Mutating a minibinder against a Chitinophaga lutea DUF2262 protein

Target, a DUF2262 domain-containing protein or one domain of it: MQIINKQMDGQVLKGEVLLPGRAQVIQVAFEPDEEIQAPDDEFYAYLISRAAAFVASLSPEAEMAVKEQVSAEITDAAYSQDDEAPIGDAYAQLRDDLQLQQISFFPDDMVWTYSAGTIFAGNIISVQIGYDLEIIEVMVLD

Starting minibinder, 73 residues: DERERLELRVRFIKRTVERLRGYMSDDFFDELMSLLDSADDDEDFQEVMRLLKEWFRRNRSVLYEFRRRRRRR

A model of the two together, with the target as the first chain:
Amino acid sequence: MQIINKQMDGQVLKGEVLLPGRAQVIQVAFEPDEEIQAPDDEFYAYLISRAAAFVASLSPEAEMAVKEQVSAEITDAAYSQDDEAPIGDAYAQLRDDLQLQQISFFPDDMVWTYSAGTIFAGNIISVQIGYDLEIIEVMVLD
Amino acid sequence: DERERLELRVRFIKRTVERLRGYMSDDFFDELMSLLDSADDDEDFQEVMRLLKEWFRRNRSVLYEFRRRRRRR
Repeated sequence: MQIINKQMDGQVLKGEVLLPGRAQVIQVAFEPDEEIQAPDDEFYAYLISRAAAFVASLSPEAEMAVKEQVSAEITDAAYSQDDEAPIGDAYAQLRDDLQLQQISFFPDDMVWTYSAGTIFAGNIISVQIGYDLEIIEVMVLD
Repeated sequence: DERERLELRVRFIKRTVERLRGYMSDDFFDELMSLLDSADDDEDFQEVMRLLKEWFRRNRSVLYEFRRRRRRR
């Protein structure tokens, strides 16, 4: 895995990576968990190694499946309690609006950051996701 | 369709605020829910997001715990 424009910003190692099947780089970050007070070079080397293994196995199909599930999680949370239509159009519109912008790698999981420029303009969608691609949490942030 | 998009955003954020209930004061929770109930346009929605963002800035440990909740349990 080739990381372009590596730069340390505080305790966050930032860069850019080209995911399999993409024509443009995405942003990547390597971050300590809050429990880690003084990360050393071995910590970042471990994270990069784990991220490299993950990226090598990430197919465009798996990336699309995550995107579809993110759209479903948001839409289902918004409507499931009230049993209201029109969930169908909202799901498809959000799915098509999502664009992956950044992956932040932590020791045990990741945060995938999406934009949704039409539906959530001016906000980001933060997805906590395991290395097995199980979604743990979805949040909309500023 | 702008109304439909606003509804999706407001509904989802209501769910998020409900899940954060245990970490915030009763007064702040009630304020957020009231603003969400009365939100009429994107400017109203963005005010809620600003308040949430500021609250997370003041309560960073909650943000980290919320992002990492149940992952390890």

The site on the target comprised a helix (I74 to Y79), strands (including S126, Q128 and I136 to L141) and loops holding T118 to N123 and acidic residues such as D33, D82, D109 and D142. The binder met it with helices 1, 3 and 4. All structures and effects on binding here came from prediction, so they are presumably reasonable guesses, but none was measured. Each step mutated the working design, meaning the best binder so far, and was compared with it.

Step 1 was R60Y/R67H/R69K. The binder's R67, in helix 4, had a backbone hydrogen bond to target Q128, while R60 in a loop and R69 in helix 4 had no steady contacts. Predicted binding was reduced, and the starting design stayed. The mutant could not be placed confidently, so no single mutation could be blamed.

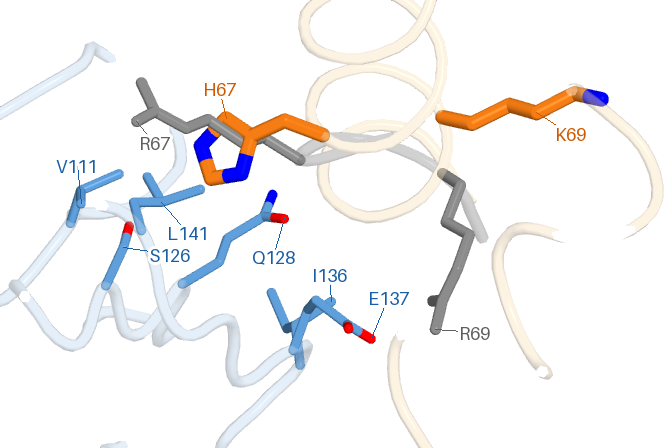
R67H and R69K near target S126, Q128 and E137, with old side chains gray, new ones orange and target residues blue. The close-ups each come from a single predicted structure, whose polar contacts are dashed; the text follows the consensus of the predictions, so the two can differ.

Step 2, R15F, replaced a helix 1 arginine that rested against target Q81. Predicted binding was essentially unchanged, and the mutation was not kept. The ring lay against target A77 instead, and binder F12 gained target F120, but binder M49 lost target V140 and L141. Gains and losses may have cancelled.

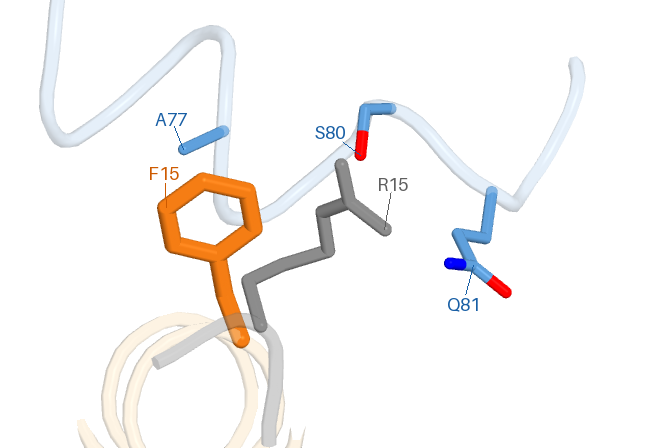
R15F with target A77, S80 and Q81.

Step 3, K53D, reversed the charge of a helix 3 lysine lying against target D142. Predicted binding was greatly improved, and this became the working design. The aspartate still touched D142, now placing like charges together, which should ordinarily be unfavorable. Binder R70 gained a hydrogen bond to the backbone of target I136, while R67 lost its bond to target Q128. These contacts did not explain so large a gain.

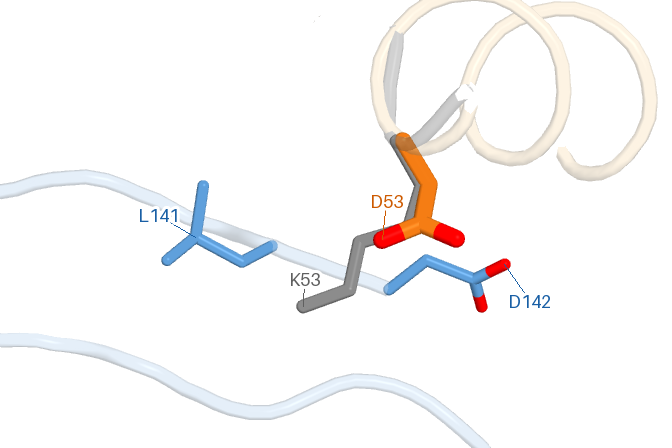
K53D beside target L141 and D142.

Step 4 was T16Q/F56Q/F66H. In the binder, T16 (helix 1) grazed target M139, F56 (helix 3) packed against it, and F66 (helix 4) touched both target M139 and E137. The mutant came out ahead in the prediction, and all three mutations were carried forward.

Q16 lay against M139 and hydrogen-bonded to the backbone of target V140, H66 hydrogen-bonded to E137, and Q56 only brushed the target. Binder R19 gained a bond to the backbone of target V138, and R67 traded a bond to target S126 for its earlier one to Q128. Satisfying polar groups along this strand plausibly helped, though no mutation was tested alone.

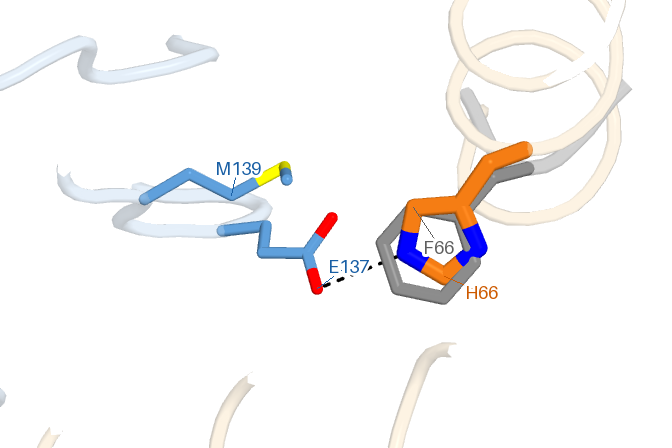
F66H with target E137 and M139.

Step 5 was R11L/M49G/R70M. The binder's R11, in helix 1, lay against target A78 and Y79, hydrogen-bonded to the A78 backbone and formed salt bridges with target D82 and E84. M49, in helix 3, covered target V140, L141 and D142. R70, in helix 4, bonded to the target's I136 backbone and paired with E137.

Predicted binding was far weaker, and the set was dropped. No reliable arrangement of the complex emerged. Losing salt bridges, stripping away methionine packing and putting flexible glycine in a helix could each have contributed.

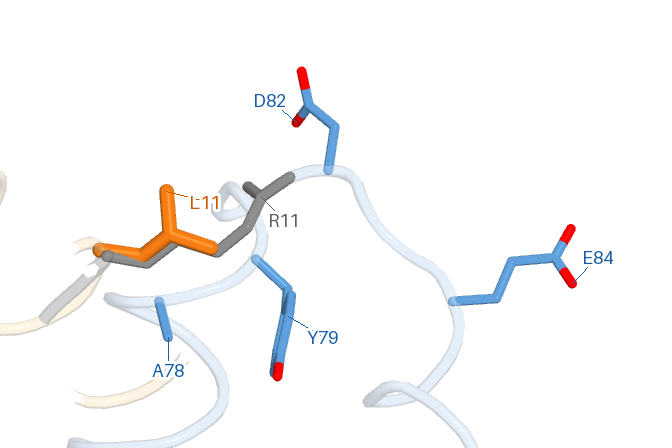
R11L with target A78, Y79, D82 and E84.

Step 6, R15K, returned to the helix 1 arginine beside target Q81. It scored level with the working design, which was retained. Lysine hydrogen-bonded to target S80 instead. With arginine, phenylalanine and lysine all faring alike, this position seemed tolerant.

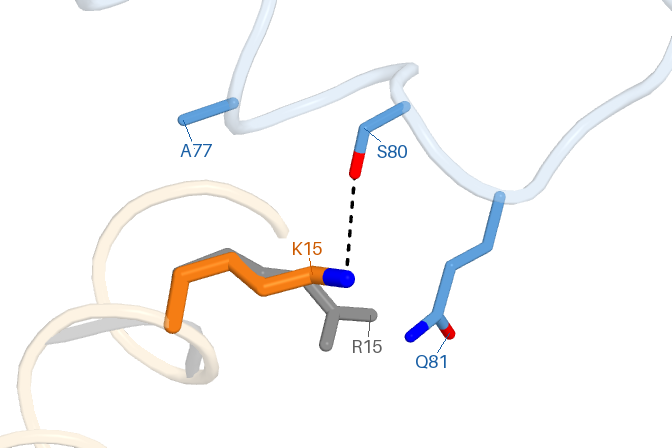
R15K with target A77, S80 and Q81.

Step 7, I13M, altered a helix 1 residue touching target V140. Predicted binding was about the same, so isoleucine stayed. Methionine also reached V140, suggesting that either hydrophobic shape served, although binder R15 lost target Q81.

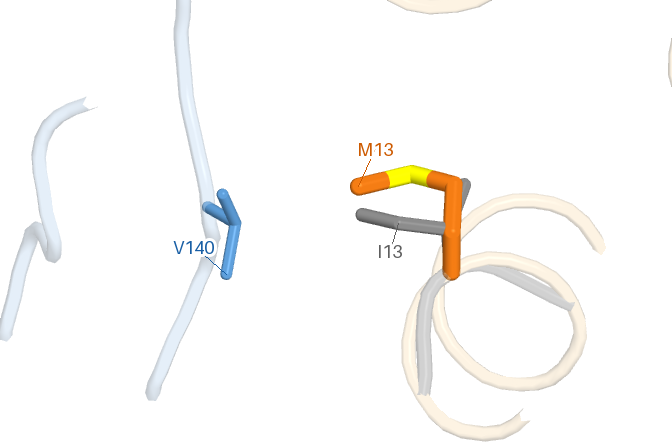
I13M next to target V140.

Step 8, D53Q, neutralized the helix 3 aspartate next to target D142. The modelled interface deteriorated, and D53 was kept. Glutamine still touched D142, but binder R5, Q46 and M49 lost contacts with target T118, N123 and D142, respectively. Aspartate had now beaten both a positive and a neutral residue. Its shorter side chain may have let helix 3 seat better, but charge pairing offered no explanation.

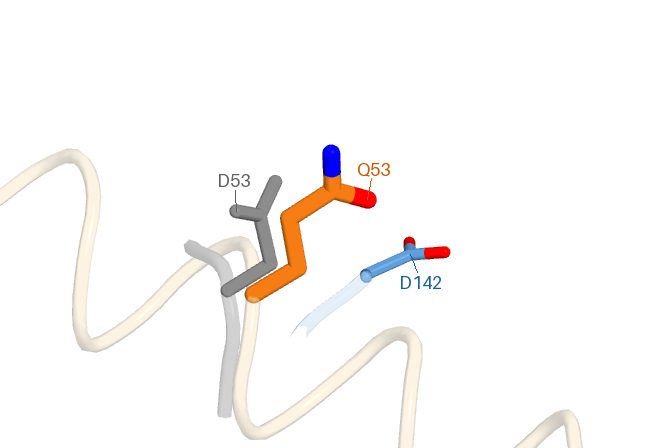
D53Q next to target D142.

Step 9, R68K, exchanged a helix 4 arginine that only skimmed target E35. Predicted binding was effectively unchanged, and R68 remained. Lysine skimmed E35 too, so the swap preserved both the charge and a probably minor contact.

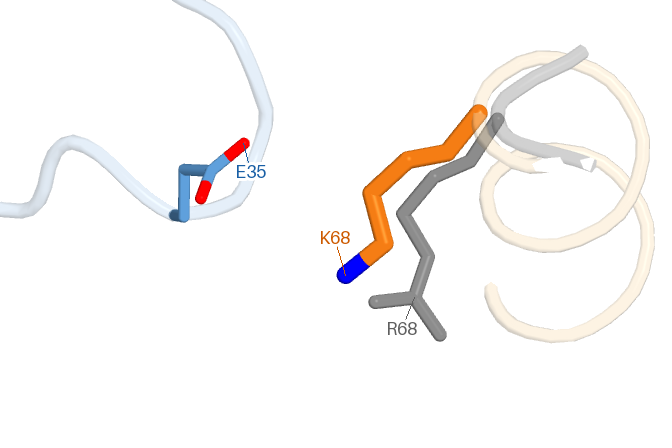
R68K near target E35.

Step 10 was R5E/R11F/R71A. In helix 1, binder R5 rested on target T118 and I119, and R11 engaged target A78, Y79, D82 and E84. In helix 4, R71 formed salt bridges with target D33 and D109. The mutant scored far below the working design and was discarded.

F11 had no lasting contact, E5 and A71 only grazed the target, and binder Q46 lost its bond to the backbone of target A121. Binder R68 picked up target D33, evidently without compensating. Removing positive charge from the face opposite an acidic surface was the likely problem, though the individual shares were unknown.

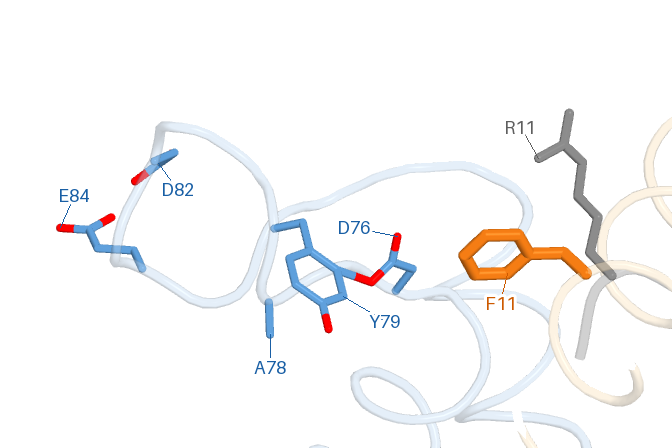
R11F with target A78, Y79, D82 and E84.

Step 11, R19P, replaced a helix 1 arginine that formed a salt bridge with target E137 and bonded to the target's V138 backbone. Predicted binding was weaker, so R19 stayed. Proline made no steady contact, and binder R15 and R67 lost their contact with target Q81 and backbone bond to Q128, respectively. Proline lacks both the charge and the amide hydrogen that a helix uses, so lost bonds and helix distortion were both plausible causes.

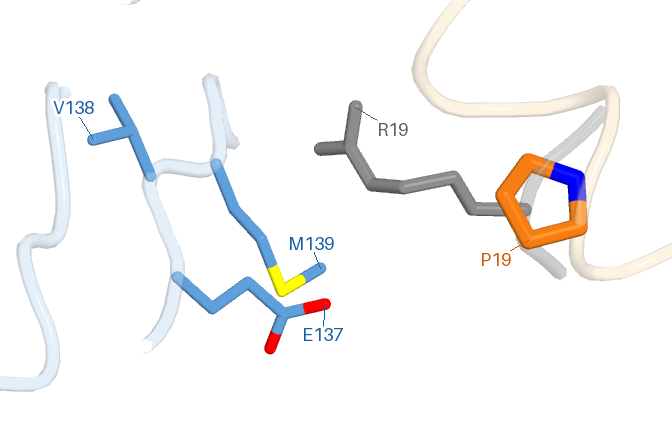
R19P with target E137, V138 and M139.

Step 12, F12Y, added a hydroxyl to the helix 1 ring nestled among target I74, A77, V138 and V140. The prediction was a near tie, and F12 was retained. Tyrosine kept most of that packing and hydrogen-bonded to the V138 backbone, which perhaps just repaid the cost of burying a polar group.

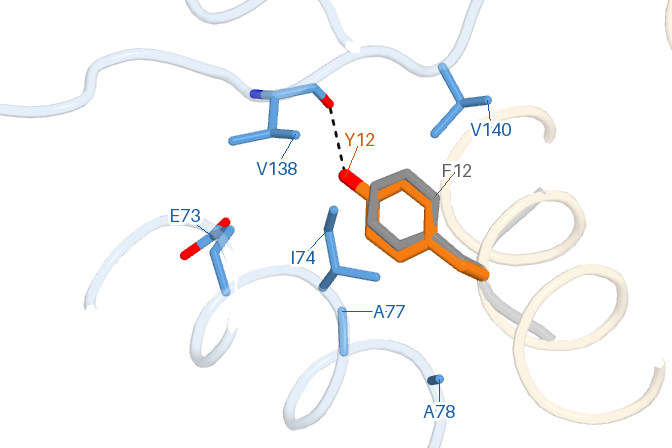
F12Y among target I74, A77, V138 and V140.

Step 13, R72Y, changed a helix 4 residue in marginal contact with target E134. Predicted binding was practically unchanged, and the mutation was left out. Tyrosine hydrogen-bonded to target D108, but a bond at the binder's tip, probably exposed to water, may have been worth little.

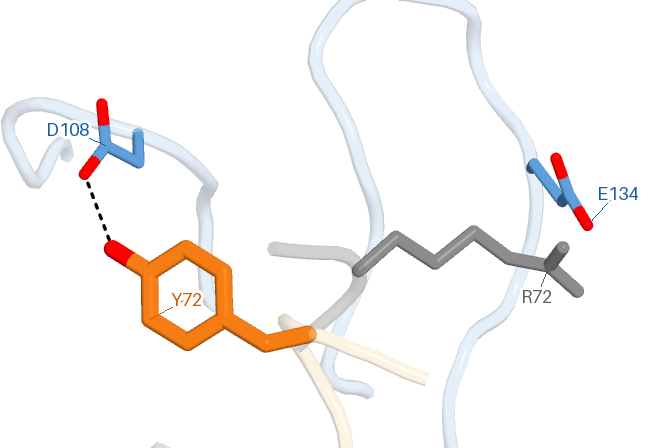
R72Y with target D108 and E134.

Step 14, F12L, put a smaller, aliphatic residue in place of the ring between target I74, A77, V138 and V140. Predicted binding was sharply reduced, and the working design stood. Leucine touched target I74, F120 and V140 but lost A77 and V138, so it probably underfilled the pocket.

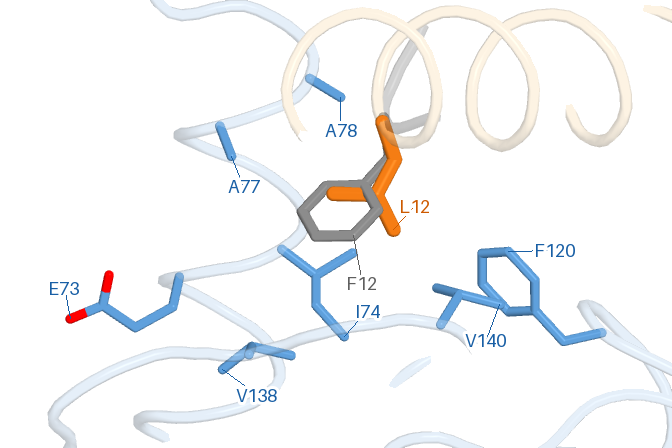
F12L among target I74, A77, F120, V138 and V140.

Step 15, F12W, put a larger ring in place of the same phenylalanine in that hydrophobic pocket. It came out far behind in the prediction and was rejected. Tryptophan kept the old contacts and added target F120, yet binder R15 lost target Q81 and R19 lost its packing against target E137. The extra bulk may have displaced helix 1. Taken together, the variants suggested a pocket sized for a single six-membered ring.

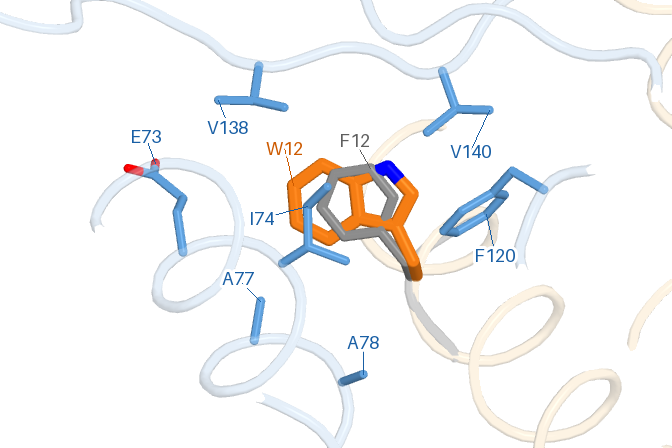
F12W among target I74, A77, F120, V138 and V140.

Step 16 was F45Y/Q56L, both in helix 3. Binder F45 lightly touched target N123, and Q56 brushed target M139 and L141. Predicted binding was stronger, and both mutations joined the working design.

Y45 packed against N123 and hydrogen-bonded to it, while binder Q46 lost its own bond to that residue. L56 only grazed L141, and binder R67 regained its bond to target S126. The tyrosine hydroxyl was a plausible contributor, but leucine might also have steadied the helix, and the two were not separated.

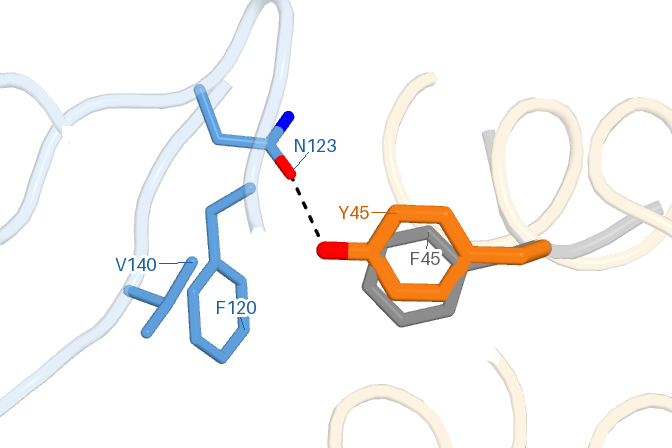
F45Y with target F120, N123 and V140.

Step 17 was R5Y/R72L. Binder R5, in helix 1, touched target T118, while R72, in helix 4, now had no consistent partner. Predicted binding held about steady, and neither mutation was adopted. Y5 lay against target T118 and I119, and L72 remained free. Binder Y64 gained target D33 and E35, but R70 lost its salt bridge to target E137, possibly an even trade.

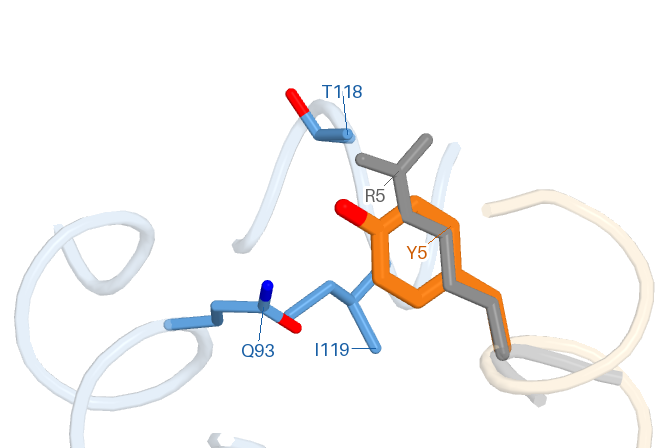
R5Y with target Q93, T118 and I119.

Step 18 was R67Q/R70H/R71N, all in helix 4. Binder R67 lay against target V111 and Q128 and hydrogen-bonded to S126 and Q128. R70 paired with target E137, and R71 with target D33 and D109. The modelled interface deteriorated, and the arginines were kept.

Q67 held only Q128, H70 rested against target I136, and N71 had no stable contact. The shorter, largely neutral side chains probably lacked the reach and charge for this acidic patch, though which loss mattered most was unresolved.

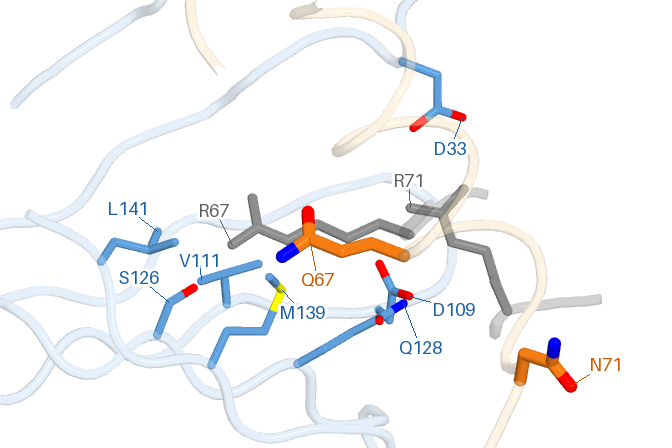
R67Q and R71N with target D33, D109, V111, S126 and Q128.

The best design overall was the one from step 16, carrying T16Q/F45Y/K53D/F56L/F66H. Its modelled interface was confident, and it scored far above the start.

Final sequence: DERERLELRVRFIKRQVERLRGYMSDDFFDELMSLLDSADDDEDYQEVMRLLDEWLRRNRSVLYEHRRRRRRR

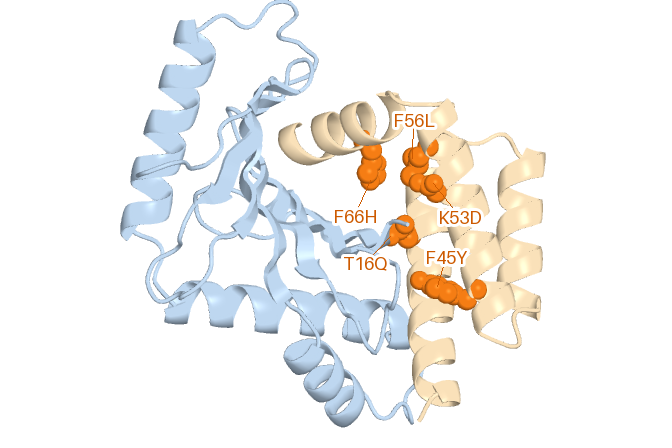
The final complex, with the target pale blue, the binder pale orange and side chains that differ from the start as orange spheres.

For this target, the predictions favored phenylalanine or tyrosine at binder position 12, between the target's I74/A77 helix and V138/V140 strand, with hydrophobic support from I13 (or methionine) and M49. Around that core they favored hydrogen-bonding side chains: Q16 and R19 for the strand backbone, H66 for target E137 and Y45 for target N123. Arginines at binder positions 11, 19, 70 and 71 suited target D82, E137, D33 and D109, with R67 reaching target S126 and Q128. Apart from positions 12, 13 and 19, that evidence came from grouped mutations.

Position 53 favored aspartate over lysine or glutamine despite the neighboring target D142, while positions 15, 68 and 72 tolerated the substitutions tried. The predictions argued against leucine or tryptophan at 12, proline at 19, and removing several interface arginines at once.